Editing a nanobody against a plasmid stabilization protein

The target is a plasmid stabilization protein from Asticcacaulis.

Target sequence: MMVFITRQALADLEDIADFIAQDSPVQAVRFALELKGFCLGLGDRPRGYAQIEGLGEFRRAPYGNYSVFYRLAGADLRISRILHSARLVNADILTD

Starting nanobody, numbered sequentially along the chain: QVQLVESGGGLVQAGGSLRLSCAASRRISSFRAMAWFRQAPGKEREFVAKIKLLFGTETYGDSVKGRFTISRDKGKNTVYLQMDSLKPEDTAVYYCAAVEGRRAGTSASDYDYWGQGTQVTVSS

Backbone model:
Amino acid sequence: MMVFITRQALADLEDIADFIAQDSPVQAVRFALELKGFCLGLGDRPRGYAQIEGLGEFRRAPYGNYSVFYRLAGADLRISRILHSARLVNADILTD
Amino acid sequence: QVQLVESGGGLVQAGGSLRLSCAASRRISSFRAMAWFRQAPGKEREFVAKIKLLFGTETYGDSVKGRFTISRDKGKNTVYLQMDSLKPEDTAVYYCAAVEGRRAGTSASDYDYWGQGTQVTVSS
Repeated sequence: MMVFITRQALADLEDIADFIAQDSPVQAVRFALELKGFCLGLGDRPRGYAQIEGLGEFRRAPYGNYSVFYRLAGADLRISRILHSARLVNADILTD
Repeated sequence: QVQLVESGGGLVQAGGSLRLSCAASRRISSFRAMAWFRQAPGKEREFVAKIKLLFGTETYGDSVKGRFTISRDKGKNTVYLQMDSLKPEDTAVYYCAAVEGRRAGTSASDYDYWGQGTQVTVSS
């Protein structure tokens, strides 16, 4: 399945890199690129993660301390947000 | 040593367009972010735009949003500022800035490397 990373999800990746870079610029780049690769790999098993109860068609894929929120849209898998796993999430934060 | 060299400044009439270039002495992918600032006579240095170089995320100052576009060319180690619908209040010296390795916001103090500036003058 084709994976599309939304503008907001790319901004989330940049914010994650910024946060890590305060302590380790090298690890910031490494982690952000690995996390992007994880997002792109979700296209191999689009239904590998269950739909989130109460949040419509969104699914959550965990990666370290972060959660990748995505939905299936026609032929595409769309990455909507990439947020720290401790963050409380509702439908408003997941919609573009 | 990091060198940033701005070019493309000049005199233009209101409503016109201008494209600024900032050439870096090394690969721009080694920077966390690059930005444009401007300073008009008697005013503080003002944030114009930034680009985060890992994924290309752009941020704009409110006064230029919708009129200016920041972009990059990794092959040429250059960042551009396309300025459209120019106004007399856009008259300033435009500076290119860069930061290595750490988070950069919209404050000039966030940036470590600076060019010498290029003058942009917008006439009525």

All structures and binding outcomes here come from computer prediction, and none was measured in the lab.

Round 1 made three edits to the nanobody: S to D at position 29, K to S at position 52 and R to G at position 102. Computed binding stayed about level, so they were dropped. K52 in CDR2 had rested against the target's E14 and formed salt bridges with its D15 and D18. Serine lost those bridges but hydrogen-bonded to E14, as did the binder's T57, which may have compensated. Position 29 in CDR1 had no lasting contact either way, and G102 in CDR3 only grazed the target.

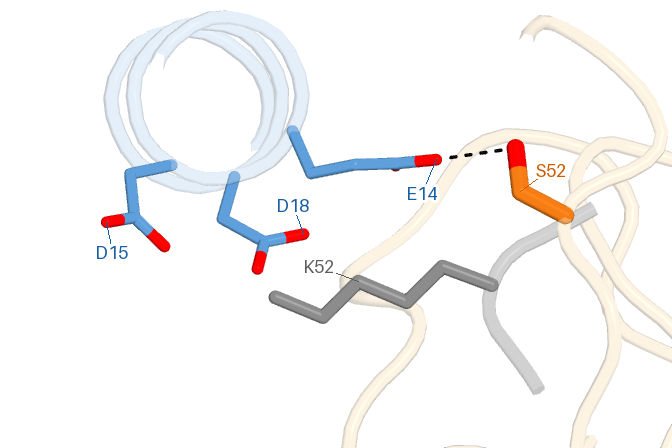
K to S at position 52 near the target's E14, D15 and D18, with the old side chain gray, the new one orange and target residues blue. These views use one predicted model apiece and draw its polar contacts as dashes; only those that persist from model to model count as bonds in the text.

Round 2 tried R to H at position 102. Predicted affinity was essentially unchanged, and the edit was not kept. The arginine had made no consistent contact and the histidine only brushed the target's D18, so there seemed to be little to gain or lose.

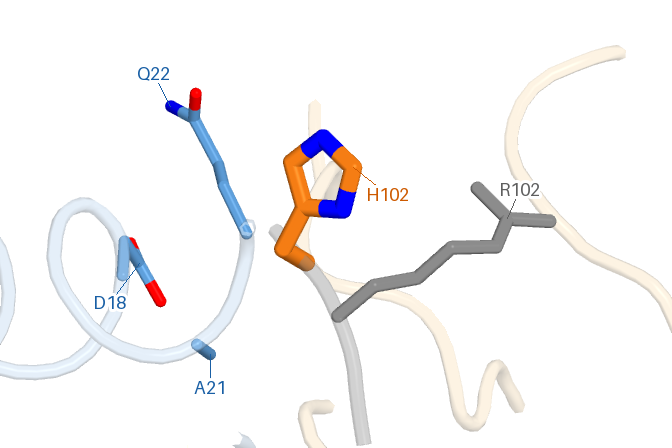
R to H at position 102, with the target's D18, A21 and Q22.

Round 3 combined F to W at position 55, E to Y at position 58 and G to V at position 101. Computed binding went down sharply, and the set was rejected. F55 in CDR2 had nestled among the target's helical residues L10, L13, E14, A32, L33 and K36, with a backbone hydrogen bond to E14, while the binder's E58 and G101 were peripheral. The variant could not be placed reliably, and no single edit could be blamed.

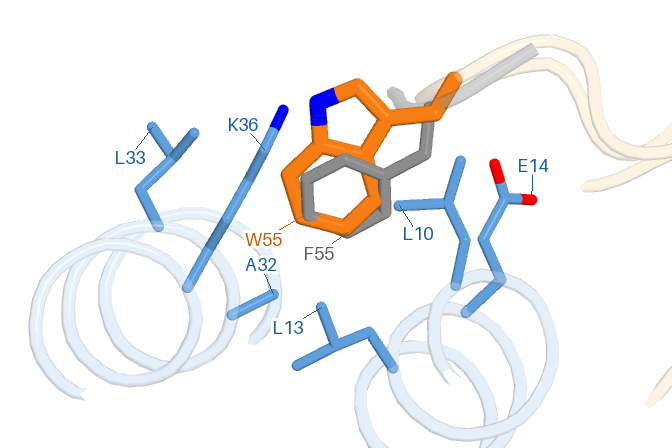
F to W at position 55 among the target's L10, L13, E14, A32, L33 and K36.

Round 4 tested F to W at position 55 alone. It was predicted to impair binding severely and was discarded. Again no dependable complex emerged, so tryptophan by itself was enough to cause a loss like the previous one. Its double ring was probably too bulky for the largely nonpolar patch that held phenylalanine.

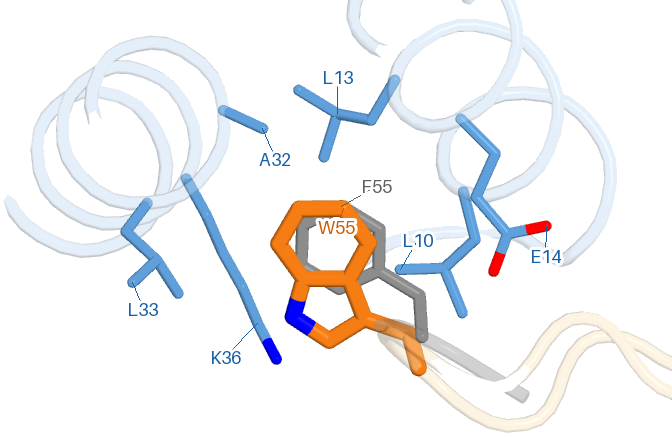
F to W at position 55, with the target's L10, L13, E14, A32, L33 and K36.

Round 5 brought together L to R at position 53, F to W at position 55 and R to L at position 103. Predicted affinity decreased greatly, so none was retained. The binder's L53 had skimmed the target's E14, and its R103 had leaned on D18. With the new arrangement uncertain and tryptophan already damaging alone, this said little about the other two edits.

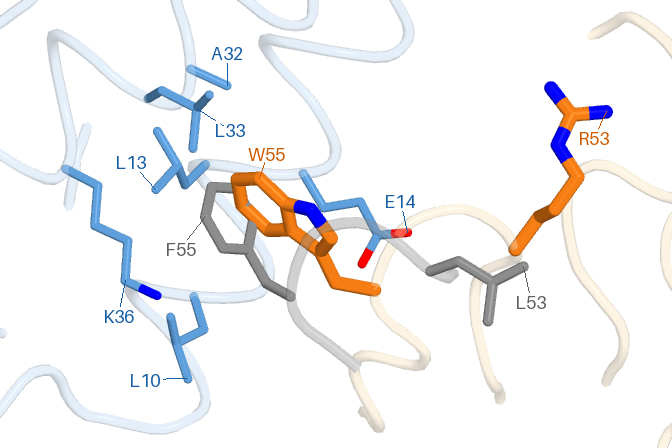
F to W at position 55 and L to R at position 53, near the target's L10, L13, E14 and L33.

Round 6 changed L to Q at position 54. Computed binding fell steeply, and leucine stayed. This CDR2 leucine had lain against the target's V29 and L33, both hydrophobic. The variant had no trustworthy binding position, but a likely explanation is that glutamine's polar amide would give up water there without finding a hydrogen-bonding partner.

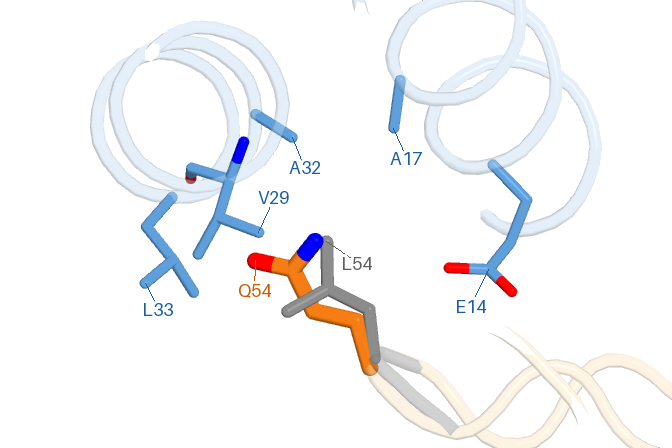
L to Q at position 54, laid onto the earlier design's pose, near the target's V29, A32 and L33.

Round 7 swapped R to K at position 32. This was predicted to impair binding and was not adopted. R32 in CDR1 had formed salt bridges with the target's E14 and D18 and a hydrogen bond to the E14 backbone. Lysine kept only the D18 bridge, and the binder's R103 also lost contact with D18. Positive charge alone was apparently not enough, since arginine's broad, forked tip can engage several partners at once.

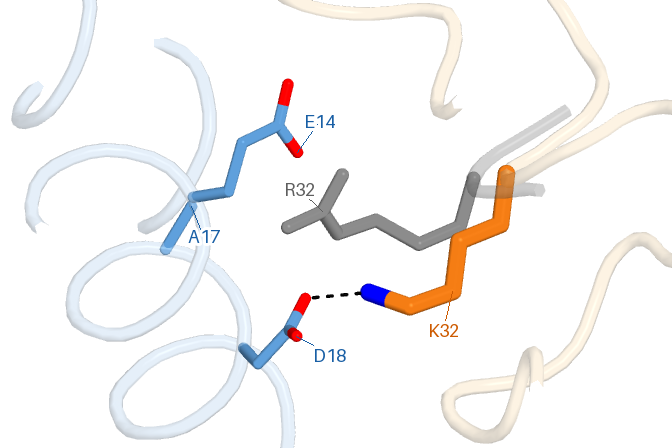
R to K at position 32 beside the target's E14, A17 and D18.

In round 8 the edits were K to S at position 52, F to L at position 55 and R to K at position 103. Predicted affinity decreased, and the starting sequence remained the best design so far. The variant's placement was too uncertain to read contacts from. Serine at 52 had been tolerated in round 1, which cast some suspicion on the other two edits without isolating either.

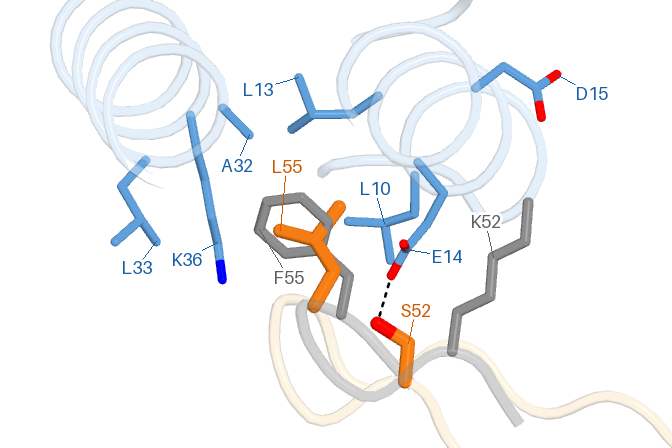
F to L at position 55 and K to S at position 52, near the target's L10, L13, E14, D15 and L33.

Round 9 tried R to K at position 32, F to L at position 55 and R to S at position 103. Computed binding dropped a long way, and the edits were set aside. No reliable complex was found. Lysine at 32 had already been costly, and a smaller residue at 55 or the loss of R103's contact with the target's D18 may have added to that.

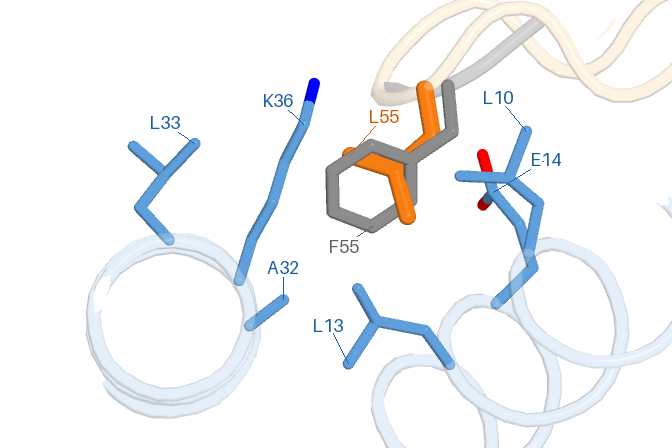
F to L at position 55, with the target's L10, L13, E14, A32, L33 and K36.

Round 10 combined R to L at position 32, F to M at position 55 and R to H at position 103. Together they were predicted to impair binding heavily, so they were dropped. The binding geometry was unresolved. Leucine could not have reproduced R32's salt bridges to the target's E14 and D18, though its share of the loss was unknown.

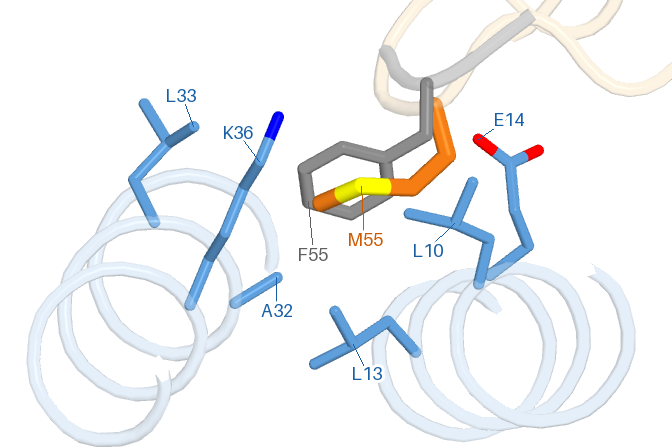
F to M at position 55 among the target's L10, L13, E14, A32, L33 and K36.

Round 11 took F to M at position 55 by itself. Predicted affinity held roughly steady, and phenylalanine was retained. Methionine preserved the backbone hydrogen bond to the target's E14 and the same packing, except against L33. A flexible hydrophobic chain could evidently stand in for the ring, which pointed to the edits at 32 and 103 as the likelier trouble in round 10.

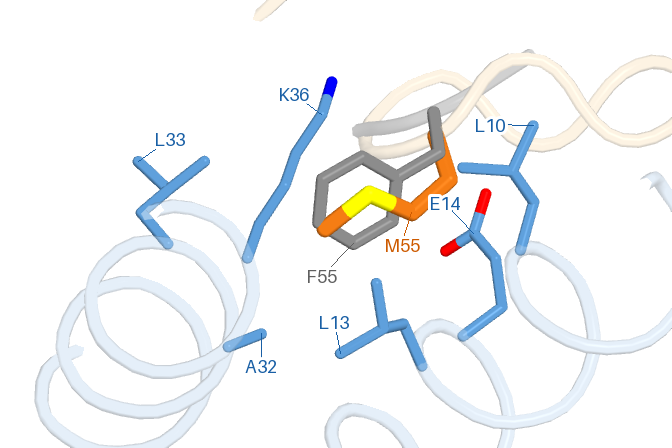
F to M at position 55, shown with the target's L10, L13, E14, A32, L33 and K36.

Round 12 introduced L to Y at position 53, F to N at position 55 and T to Y at position 57. Computed binding went far down, and nothing was carried forward. The variant could not be positioned with any certainty. Asparagine is small and polar for the site F55 had filled, and tyrosine may have crowded the spot where T57 met the target's A11 and E14, but these effects were not separated.

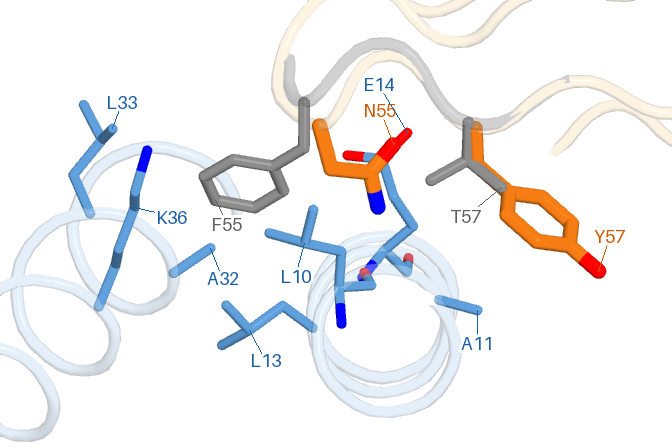
F to N at position 55 and T to Y at position 57, laid onto the earlier design's pose, near the target's L10, A11, L13 and E14.

Round 13 made S to D at position 29, K to R at position 52 and R to G at position 102. Predicted affinity increased, and this became the best design so far. R52 kept lysine's packing against the target's E14 and its salt bridges to D15 and D18. D29 made no lasting contact, G102 lightly touched the target, and R103 lost its contact with D18.

This variant differed from round 1 only at position 52, so arginine outperformed serine in this setting. Its wide charged group may have suited the neighboring aspartates, although the contacts alone showed no advantage over lysine.

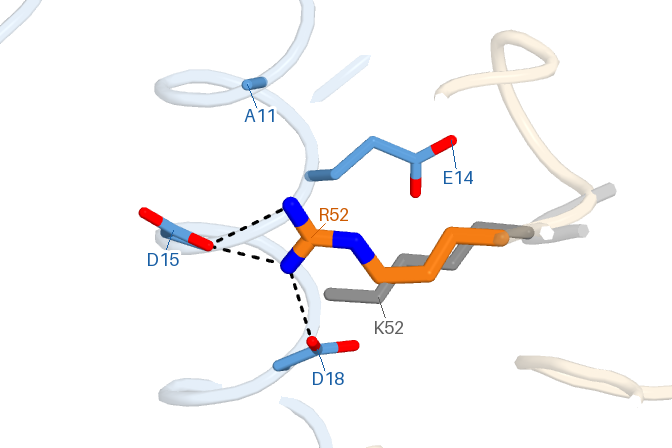
K to R at position 52, with the target's A11, E14, D15 and D18.

Round 14 applied G to R at position 102 to that new design. The reversion was predicted to improve binding and was kept. R102 itself had no stable contact, but its neighbor R103 returned to the target's D18, so the benefit may have come through the shape of CDR3. The best design so far now differed from the start only by D29 and R52.

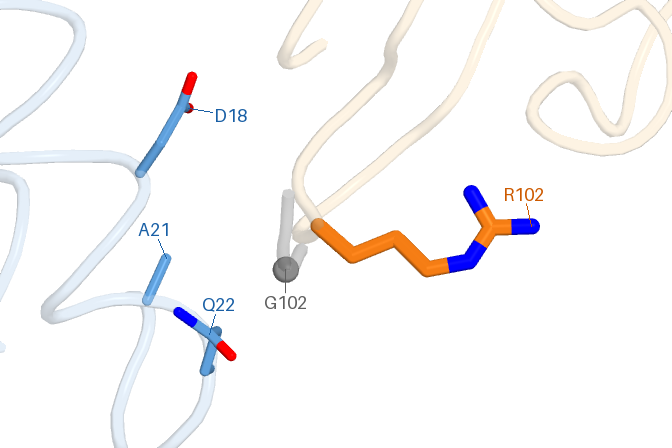
G to R at position 102 near the target's D18, A21 and Q22.

Round 15 combined L to F at position 53, R to G at position 102 and A to P at position 108. Computed binding went up, and all three were carried forward. F53 skimmed the target's E14 as leucine had, G102 grazed D18 and A21, and P108 made no regular contact. The binder's A104, however, gained a backbone hydrogen bond to D18.

Proline restricts a backbone and glycine frees it, so CDR3 may have settled differently. No edit could be credited alone, especially as arginine had beaten glycine at 102 one round earlier.

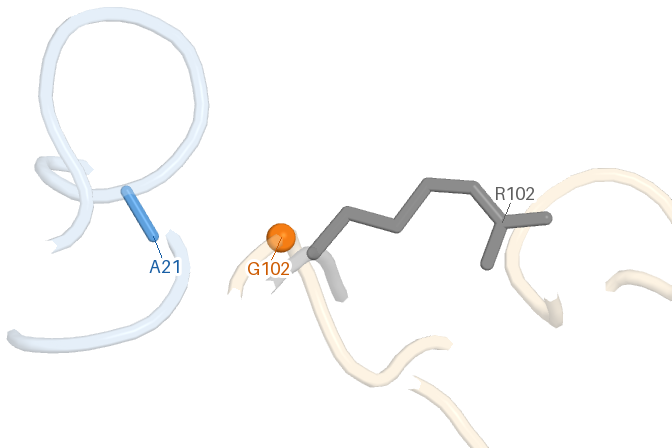
R to G at position 102 beside the target's A21.

Round 16 tried R to K at position 52, F to P at position 55 and T to W at position 57. Predicted affinity decreased sharply, and the set was rejected. No credible complex was obtained. Proline lacks a backbone NH and could have distorted CDR2 where it bonded to the target's E14, while tryptophan is much larger than the threonine that now sat against L10 and E14. Either might have contributed.

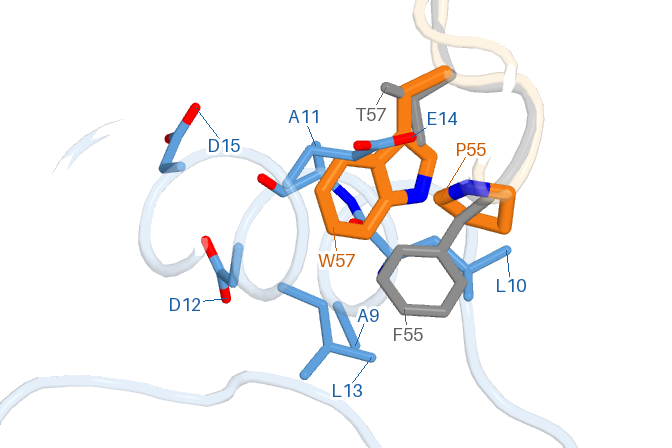
T to W at position 57 and F to P at position 55, laid onto the earlier design's pose, near the target's L10, A11, L13 and E14.

Round 17 changed E to V at position 100. Computed binding hardly moved, so glutamate stayed. Neither side chain at this CDR3 position made sustained contact with the target, which probably explains why removing a negative charge mattered so little.

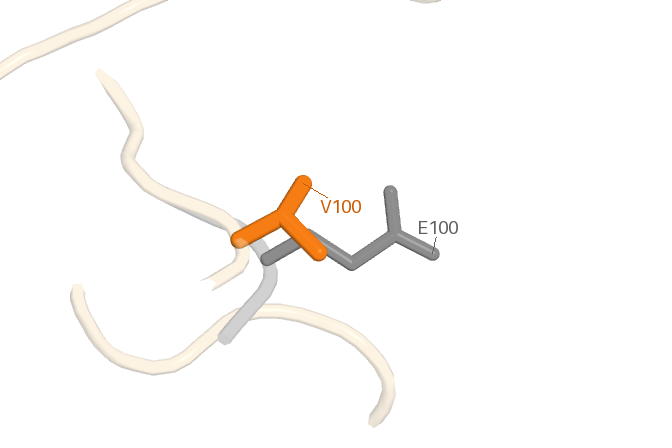
E to V at position 100, with no target residue close enough to be drawn.

Round 18 tested R to Y at position 32. It was predicted to impair binding greatly and was not kept. Tyrosine lay against the target's D18 and hydrogen-bonded to it, including its backbone, but arginine's salt bridges and its bond to the E14 backbone were gone. The binder's A104 also lost its bond to D18. New links from the binder's R52, L54 and T57 to E14 did not make up for this, suggesting that position 32 needed both charge and reach.

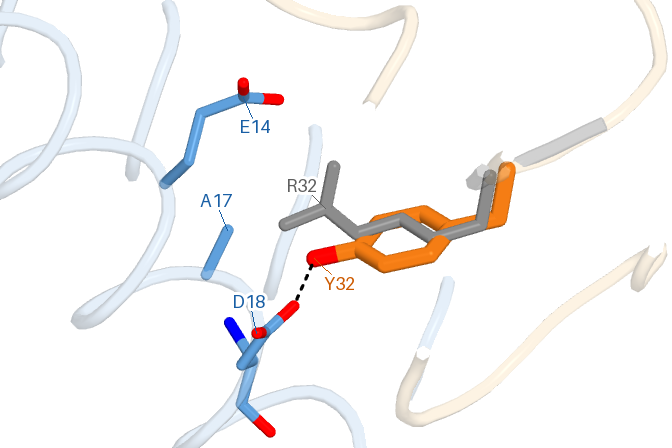
R to Y at position 32, with the target's E14, A17 and D18.

Round 19 made R to K at position 32, R to G at position 52 and A to G at position 104. Computed binding plunged, and the edits were discarded. The variant had no well-defined placement. Both arginines facing the target's acidic E14, D15 and D18 had been replaced, a plausible cause, although added glycine flexibility could also have played a part.

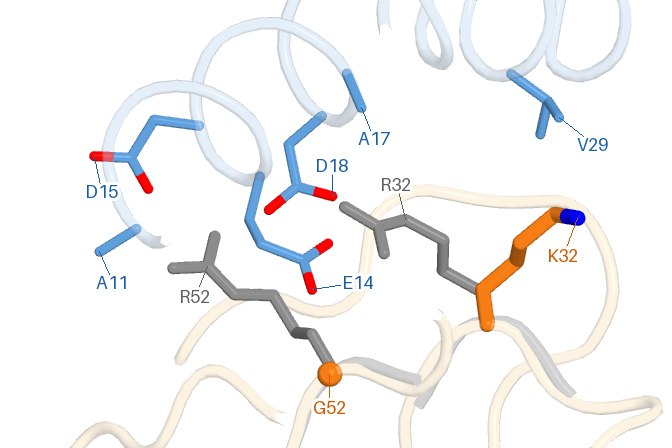
R to K at position 32 and R to G at position 52, laid onto the earlier design's pose, near the target's E14, D15 and D18.

The best design overall came from round 15, with D29, R52, F53, G102 and P108 as its changes from the start. Its predicted binding was far better than the starting nanobody's, and its interface was modelled with confidence.

Final sequence: QVQLVESGGGLVQAGGSLRLSCAASRRIDSFRAMAWFRQAPGKEREFVAKIRFLFGTETYGDSVKGRFTISRDKGKNTVYLQMDSLKPEDTAVYYCAAVEGGRAGTSPSDYDYWGQGTQVTVSS

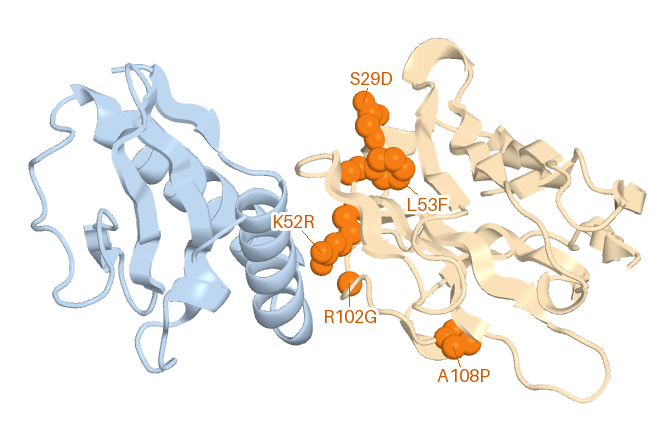
The whole final complex, with the target pale blue, the binder pale orange and the side chains that differ from the start as orange spheres.

For this target, the predictions favored positive charge against the acidic helical face formed by E14, D15 and D18. Binder position 32 did best with arginine, which bridged E14 and D18, whereas lysine and tyrosine both lowered computed binding. Arginine at 52, reaching D15 and D18, was part of every improved design, though serine had been tolerated there.

Next to that face, the predictions favored hydrophobic side chains of the right size: leucine at binder position 54 against the target's V29 and L33, and phenylalanine or methionine at 55 against L10, L13, A32 and their neighbors. Glutamine at 54 and tryptophan at 55 were the clearest edits to avoid. Large aromatics at 57 also fared badly, but only in combinations.

In the final design, the binder's F55 and G56 backbones bonded to the target's E14, T57 rested against L10 and E14, R103 lay against D18 and Q22, and the A104 backbone bonded to D18. The predictions favored preserving that arrangement and treating outlying positions such as 102, whose preferred residue seemed to depend on the other edits, as places for fine-tuning.